# Antibody Fv variants against a helical site on angiotensin-converting enzyme 2

A helical glutamate stood out in the binding site, meeting a threonine, an arginine and a phenylalanine of the starting antibody at once. The target was a Mesangiospermae protein annotated as angiotensin-converting enzyme 2, possibly a single domain. Nothing was measured in the laboratory: all structures and effects on binding were a model's predictions.

Target sequence: MGDSSSASYIHLVQHLIEKCLIFHMTKQECMRALSEHANIEPVITSTVWNELEKENKRFFEAYAQSLESKADDQMSEEETRQMIQKMISDSSKDSGD

Starting Fv: VH: QVQLQESGPGLVKPSQTLSLTCSFSGFPLDGGLYSLGWIRQPSGKGLEWLAHITLFGRIAYNPSLKSRLTISKDTSKNQVSLKITSVTAADTAVYFCAHLELLRNLRAYWGQGTLVTVSS VL: DIQMTQSTSSLSASVGDRVTITCRASQSVLNLLNWYQQKPGKAVKLLIYYASNLQSGVPSRFSGSGSGTDYTLTISSLQQEDFATYFCQQLFSDLFTFGQGTKLEIK

Modelled complex:
Amino acid sequence: MGDSSSASYIHLVQHLIEKCLIFHMTKQECMRALSEHANIEPVITSTVWNELEKENKRFFEAYAQSLESKADDQMSEEETRQMIQKMISDSSKDSGD
Amino acid sequence: QVQLQESGPGLVKPSQTLSLTCSFSGFPLDGGLYSLGWIRQPSGKGLEWLAHITLFGRIAYNPSLKSRLTISKDTSKNQVSLKITSVTAADTAVYFCAHLELLRNLRAYWGQGTLVTVSS
Amino acid sequence: DIQMTQSTSSLSASVGDRVTITCRASQSVLNLLNWYQQKPGKAVKLLIYYASNLQSGVPSRFSGSGSGTDYTLTISSLQQEDFATYFCQQLFSDLFTFGQGTKLEIK
């Protein structure tokens, strides 16, 4: 059930997915990046991504189309790491840990 | 075409709550990754980002004002609102709402602004 | 949060001049940076998005460049209508902070 630490963790995963979407990442790229750089189990990322899709079907339909027209300009490994670490740092500050 | 229009009280007395509403159109309610936010500009001064809310409902506030700010979104009315409690003369400014597309294009659309004066 | 610094608060130039305006971020913003123009009493106008992309309807004499922490707006040949205040904004962090602005004045 939703205790506050579980809710905070899900909100962090949602925020990280939102950042990945800003950088035009696929679901698979997002799962890999969060696993590698934030130690988030891919199944958790996938579950949260799927729930976002259910709640925002029109957005994700348009997003899938935008991925088909995406230029071949991918973020480097270092840029991905910097993005994820900045988001984690910002979330820690807001929670006052 | 994206359009935004601010609505506010014009004049607010000190210690009261300032309420602002932004009405928007020209983008799908659920079709893009965006941030809807509020900026203010005191006369002759720079731009200060106050708050935003994203498509997924994530909220961020300017830390120096966080205790006084509340942002909310009403997707059924195509509106985003900002409240600022306990206003003082320092809150006198032109208030803008803005729509920021976040999918690597970062196009920004601003309203025309609405002046709010805090005076007794 | 990320501080955006426009070290020049006011800049004088003549019509026809090439003008550069700089913006420095306190940390890397990965090209998530916009440039805006504001004239007194007018709406804020987007000029450059994502560091280097020219917004539709903006004259080609405007260009943006830079990466990491250092970004530049360039006006290749200044026109009378370009006298305004110019702001940068980063969109990388949770707080989308602006530079303090650079006022471009006629010489």

Binder residues are marked VH or VL, and numbering is sequential along each chain. Each round was compared with the current lead, initially the starting Fv, and swaps were kept only where stated.

## The first two VH loops and the VL edge

Round 1 tested VH p.Gly31Glu in CDR-H1, where glycine grazed target Arg58, Phe59 and Ala62. Predicted affinity stayed about the same. The glutamate formed a salt bridge with target Arg58, but the cost of drawing both charges out of water may have cancelled the gain.

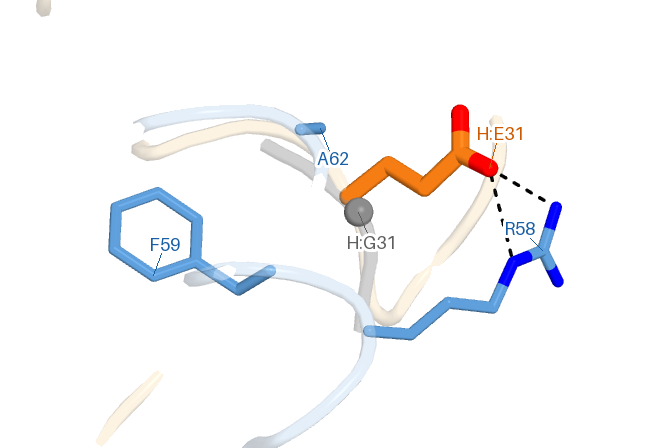
VH p.Gly31Glu near target Arg58, Phe59 and Ala62, with the old residue gray, the new one orange and the target's residues blue. In every panel, a dashed line is a polar contact in that particular model; some don't hold up in repeat predictions, and the text doesn't count them.

Round 2 introduced VH p.Thr54Arg/p.Arg58His in CDR-H2. The threonine had hydrogen-bonded to target Glu18, and the arginine had formed a salt bridge with it. Adding both swaps was expected to make little difference to binding. VH Arg54 took over the salt bridge while VH His58 hydrogen-bonded to target His15, suggesting that either position could supply the positive charge.

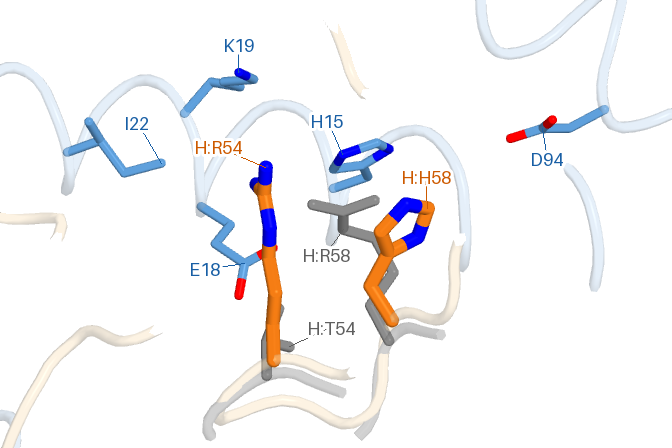
VH p.Thr54Arg/p.Arg58His with target His15, Glu18 and Lys19.

Round 3 replaced the same threonine beside target Glu18 through VH p.Thr54His. According to the structural model, binding was essentially unaffected. Histidine only brushed the glutamate, so the threonine's hydrogen bond appeared dispensable with VH Arg58 present.

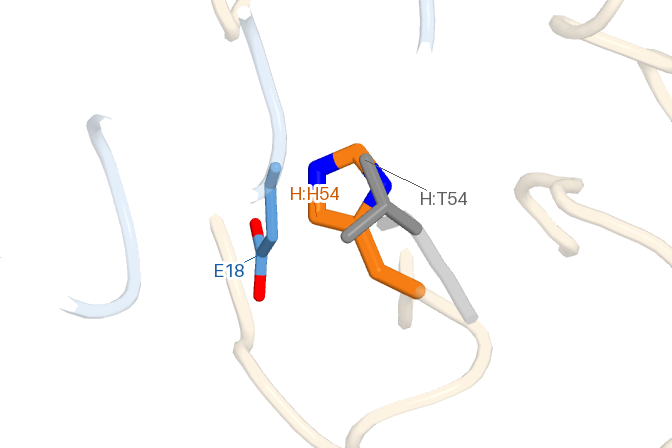
VH p.Thr54His beside target Glu18.

Round 4 combined VH p.Phe56His/VL p.Asp94Asn. The CDR-H2 phenylalanine had nestled among target Glu18, Leu21, Leu52, Asn56, Phe59 and Phe60, while the CDR-L3 aspartate lay near the like-charged target Asp94. Predicted affinity fell sharply. The complex could not be modelled reliably, leaving the new contacts unknown. A polar ring probably suited this largely hydrophobic pocket poorly, although neither swap was isolated.

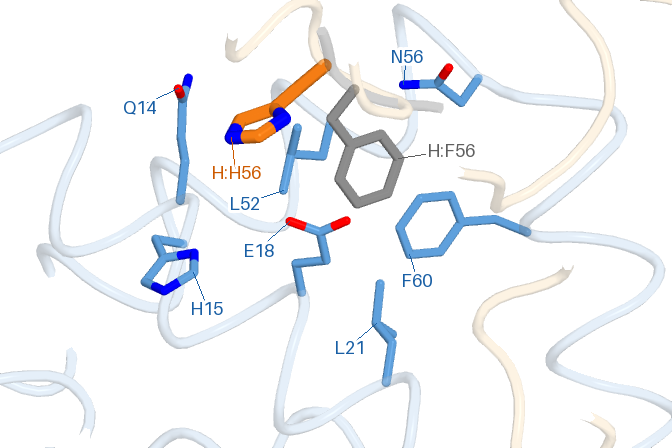
VH p.Phe56His among target Glu18, Leu21, Leu52, Asn56 and Phe60.

Round 5 made VL p.Leu30Met in CDR-L1, where leucine rested against target Glu79. The swap was expected to leave binding much as it was. Methionine also reached target Met83, a gain perhaps offset by the lost contact between VL Ile2 and target Lys86.

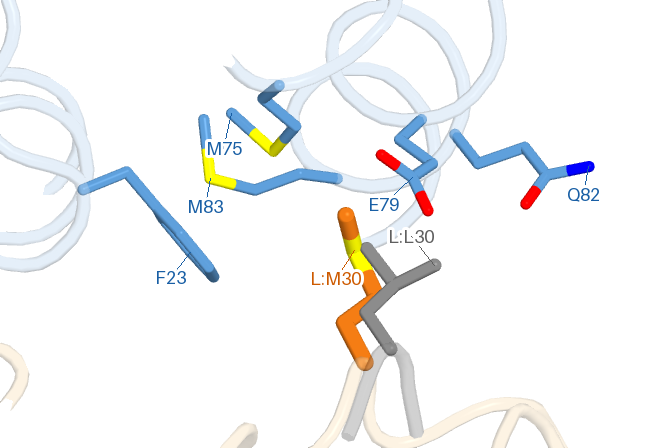
VL p.Leu30Met near target Glu79, Gln82 and Met83.

Round 6 tested VH p.Phe56His/p.Arg58Ser, changing the ring in the pocket and the arginine paired with target Glu18. The model indicated decreased binding. Again no dependable structure emerged. Suspicion fell on the histidine shared with round 4, though removing the positive charge could also have contributed.

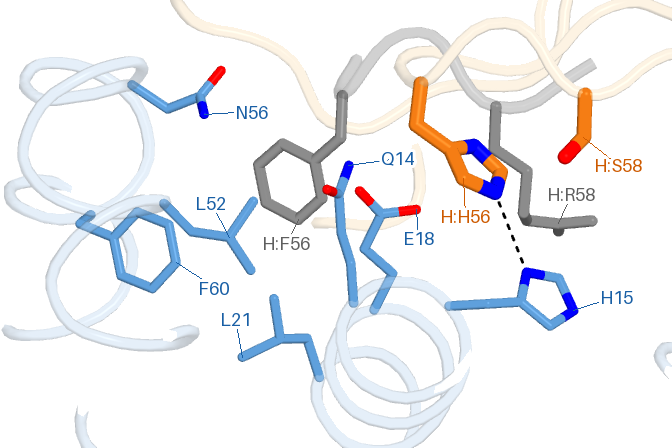
VH p.Phe56His/p.Arg58Ser with target His15, Glu18, Leu21 and Leu52.

## CDR-H3 and the surrounding loops

Round 7 introduced VH p.Leu103Ser in CDR-H3, where leucine leaned on target Tyr63. Predicted affinity rose greatly, and the variant became the current lead. Serine only skimmed target Ile22, while VH Arg58 gained contact with target His11. Removing bulk may have let the Fv settle better against the helices.

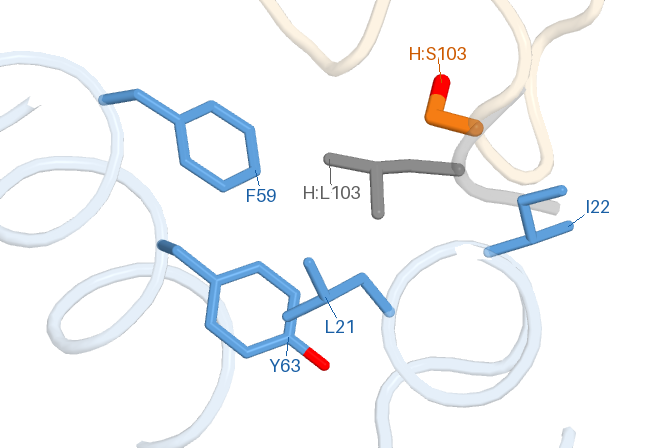
VH p.Leu103Ser near target Leu21, Ile22, Phe59 and Tyr63.

Round 8 combined VH p.Gly32Thr/VL p.Leu30Phe. The CDR-H1 glycine had grazed target Phe59, and the leucine had contacted target Phe23 and Glu79. Adding the pair was predicted to tighten binding, and both were carried forward. The threonine stayed peripheral, whereas the phenylalanine lay against target Gln82 and Met83. VL Gln27 also gained a hydrogen bond to target Asp90. Better VL packing was a plausible cause, but the two swaps were not separated.

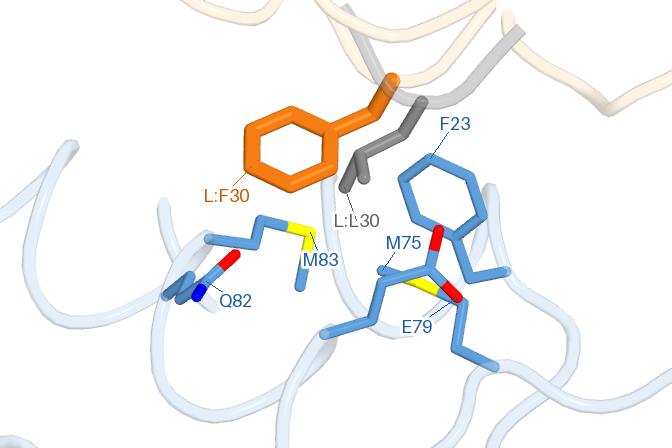
VL p.Leu30Phe with target Phe23, Glu79, Gln82 and Met83.

Round 9 tested VH p.Asp30Gly/p.Thr54Ser. The CDR-H1 aspartate had made a salt bridge with target Arg58 and a backbone hydrogen bond with target Phe59, and the threonine had engaged target Glu18. According to the model, binding decreased. Serine kept the hydrogen bond to the glutamate, but glycine lost both of the aspartate's interactions, making it the likelier, though unproven, cause.

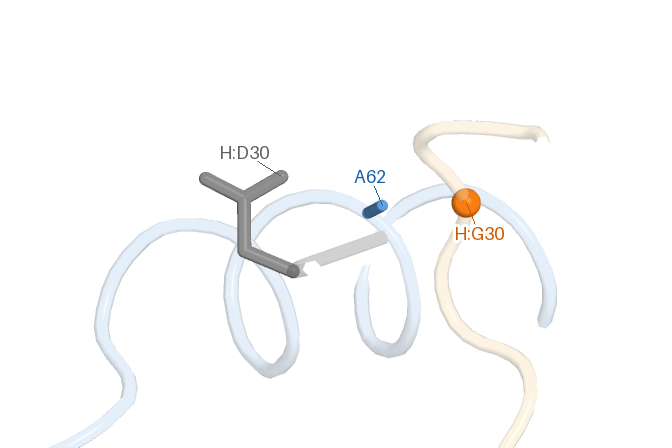
VH p.Asp30Gly near target Ala62, with the old binder superimposed on the new pose.

Round 10 made VH p.Leu100Ile at a CDR-H3 position without persistent target contact. Predicted affinity went up, and the swap joined the current lead. Isoleucine made no lasting contact either, so the contacts did not explain the gain.

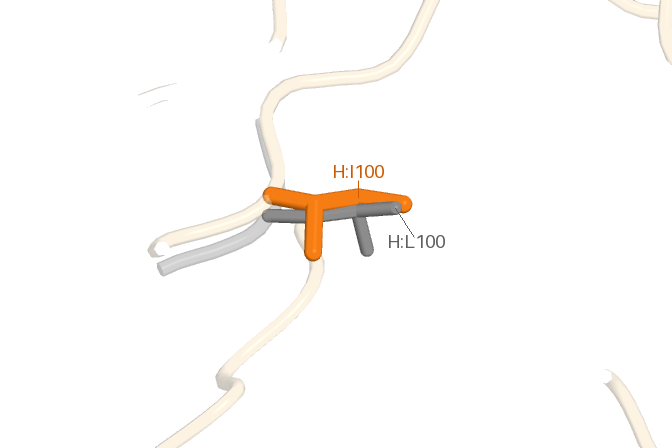
VH p.Leu100Ile, with no target residue close enough to draw.

## The hydrophobic surface around target Leu21 and Ile22

Round 11 applied VH p.Phe56Arg to the ring surrounded by target Glu18, Leu21, Leu52, Asn56 and Phe60. The swap was expected to make binding far weaker. Arginine lay against only target Gln14 and Leu52, and VH Thr54 lost its hydrogen bond to target Glu18. Together with the histidine variants, this suggested that the pocket needed a nonpolar ring.

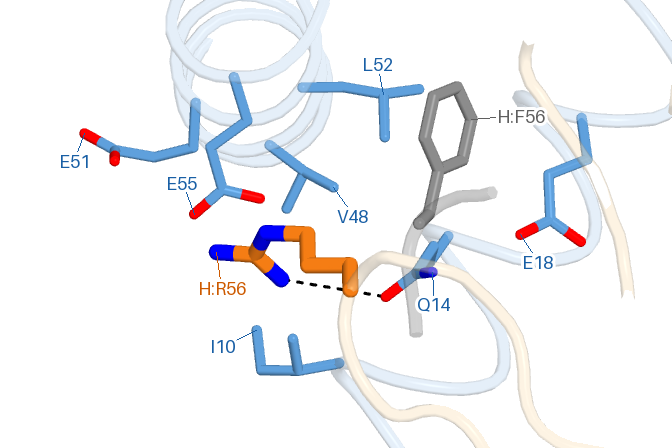
VH p.Phe56Arg among target Gln14, Glu18, Leu52 and Glu55.

Round 12 introduced VH p.Ser103Phe, where serine lightly touched target Ile22. In the structural model, binding decreased greatly. The ring reached target His24, Phe59, Tyr63 and Ser66, but VH Leu33 lost target Glu18, and VH Arg58 lost target His11 and Gln14. Like the original leucine, a bulky residue here seemed to gain local contacts at the expense of the fit elsewhere.

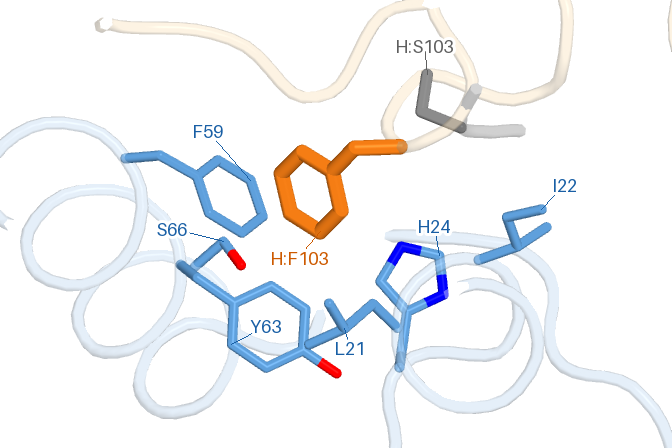
VH p.Ser103Phe with target His24, Phe59, Tyr63 and Ser66.

Round 13 tested VH p.Leu55Val in CDR-H2, where leucine lay across target Asn56 and Phe59. Predicted affinity went down. Valine only brushed the asparagine and was probably too short to cover this surface.

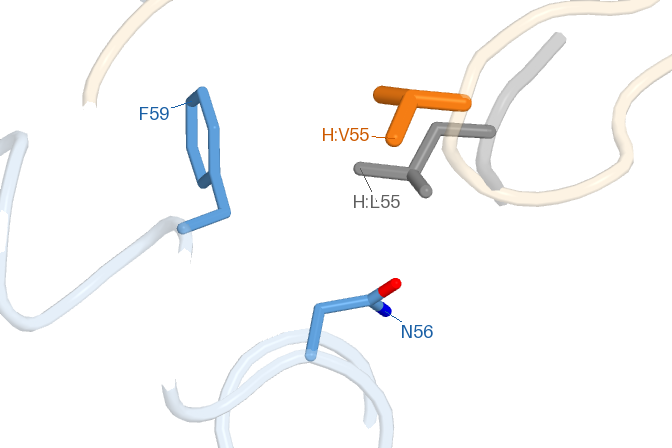
VH p.Leu55Val beside target Asn56 and Phe59.

Round 14 made VH p.Leu102Gln in CDR-H3, where leucine rested on target Ile22. Binding was expected to be about as tight as before. Glutamine kept that contact, implying that the position tolerated a polar tip.

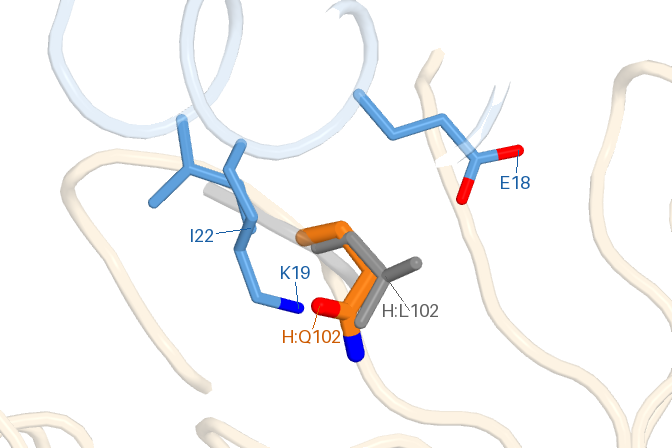
VH p.Leu102Gln near target Glu18, Lys19 and Ile22.

Round 15 changed the same leucine on target Ile22 through VH p.Leu102Val. According to the model, the swap decreased binding. Valine still touched the isoleucine, but CDR-H2 lost contacts with target His11 and Gln14. Unlike leucine and glutamine, valine is short and branches next to the backbone, which may have shifted how the Fv sat.

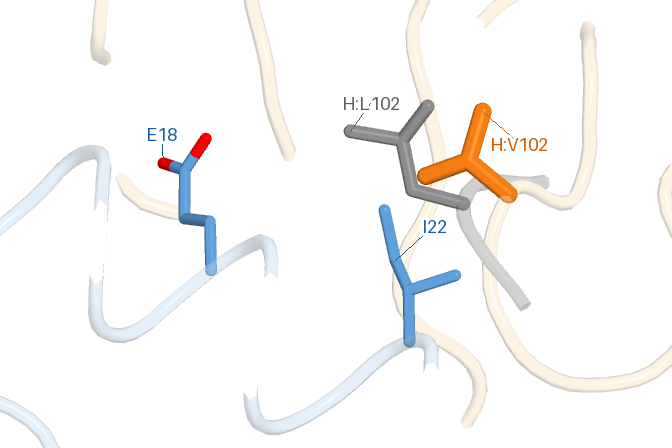
VH p.Leu102Val near target Glu18 and Ile22.

## Along the helix bearing target Glu18

Round 16 tested VH p.Arg58Ser alone. The arginine had stretched along target His11, Gln14 and His15 and formed a salt bridge with target Glu18. Predicted affinity dropped. Serine hydrogen-bonded to target Gln14 and Glu18, but VH Ile59 lost its backbone hydrogen bond to target His11. A small hydroxyl side chain apparently could not replace the arginine's charge and reach, and unlike in round 2, no new arginine compensated.

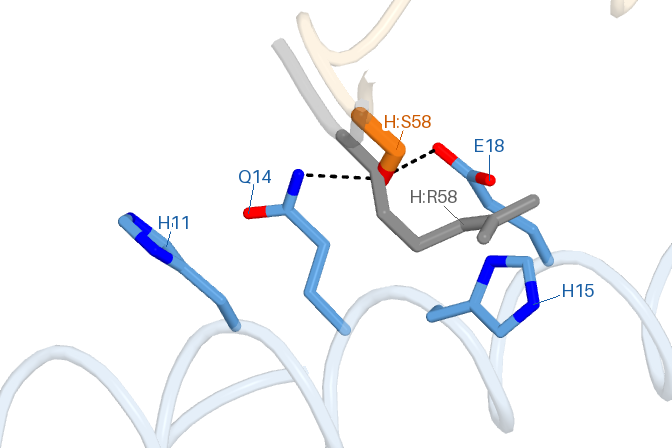
VH p.Arg58Ser with target His11, Gln14, His15 and Glu18.

Round 17 combined VH p.Leu33Ile/VL p.Tyr50Phe. The CDR-H1 leucine had contacted target Glu18, Leu21 and Phe59, and the CDR-L2 tyrosine had grazed target Phe23. Adding the pair was predicted to make binding much weaker. VL Phe50 settled against target Phe23, but the isoleucine lost target Glu18, and VH Asp30 lost its backbone hydrogen bond to target Phe59. Altered branching may have disturbed CDR-H1, although an effect of the missing tyrosine hydroxyl could not be excluded.

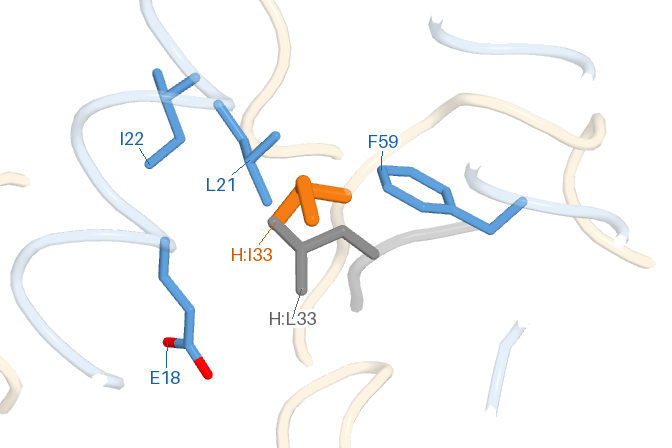
VH p.Leu33Ile among target Glu18, Leu21, Ile22 and Phe59.

Round 18 introduced VH p.Ala60Asp at a CDR-H2 position with no sustained target contact. The model indicated decreased binding. Aspartate made no such contact either, while neighboring VH Arg58 and Ile59 both lost their hold on target His11. The added negative charge may have diverted the arginine or disturbed the loop.

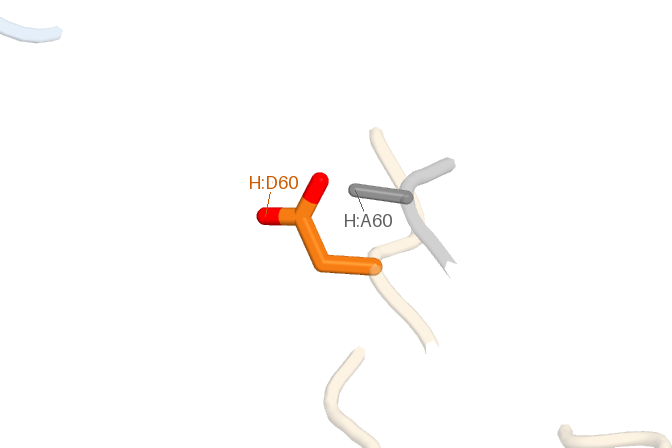
VH p.Ala60Asp, with no target residue near enough to show.

## The whole interface

The best design was the lead from round 10, carrying VH p.Gly32Thr/p.Leu100Ile/p.Leu103Ser and VL p.Leu30Phe. Its predicted binding was far better than that of the starting Fv, and its interface was modelled with confidence.

Best Fv: VH: QVQLQESGPGLVKPSQTLSLTCSFSGFPLDGTLYSLGWIRQPSGKGLEWLAHITLFGRIAYNPSLKSRLTISKDTSKNQVSLKITSVTAADTAVYFCAHIELSRNLRAYWGQGTLVTVSS VL: DIQMTQSTSSLSASVGDRVTITCRASQSVFNLLNWYQQKPGKAVKLLIYYASNLQSGVPSRFSGSGSGTDYTLTISSLQQEDFATYFCQQLFSDLFTFGQGTKLEIK

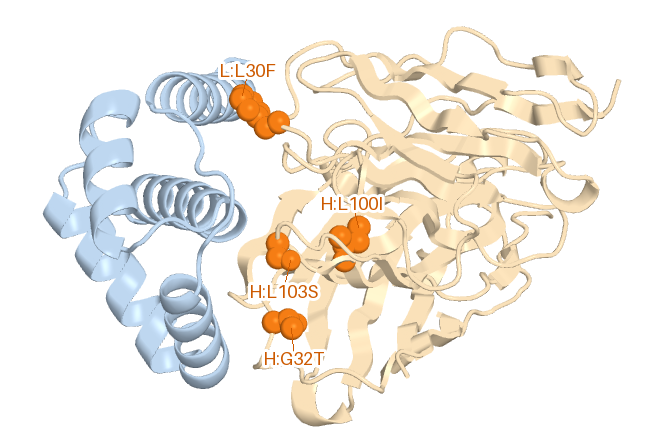
The whole final complex, with the target pale blue, the binder pale orange and the side chains that differ from the start as orange spheres.

The predictions favored a hydrophobic center with VH Phe56 in the pocket lined by target Leu21, Leu52 and Phe60, flanked by VH Leu33 and Leu55. Beside it they favored a positive partner for target Glu18, supplied by VH Arg58, and probably VH Asp30 opposite target Arg58. CDR-H3 did best with a small serine at VH 103, isoleucine at VH 100, and leucine or glutamine at VH 102. VL Phe30 and Phe92 covered target Met83 and Lys86, although the former was tested only alongside VH Thr32 and the latter was never varied.

The predictions disfavored polar or charged residues at VH 56, bulk at VH 103, valine at VH 55 or 102, serine at VH 58, aspartate at VH 60 and possibly isoleucine at VH 33. An added salt bridge or extra packing at the rim did not by itself ensure better predicted binding, and several weaker variants shared a loss of CDR-H2 contact with the helix running from target His11 to Glu18.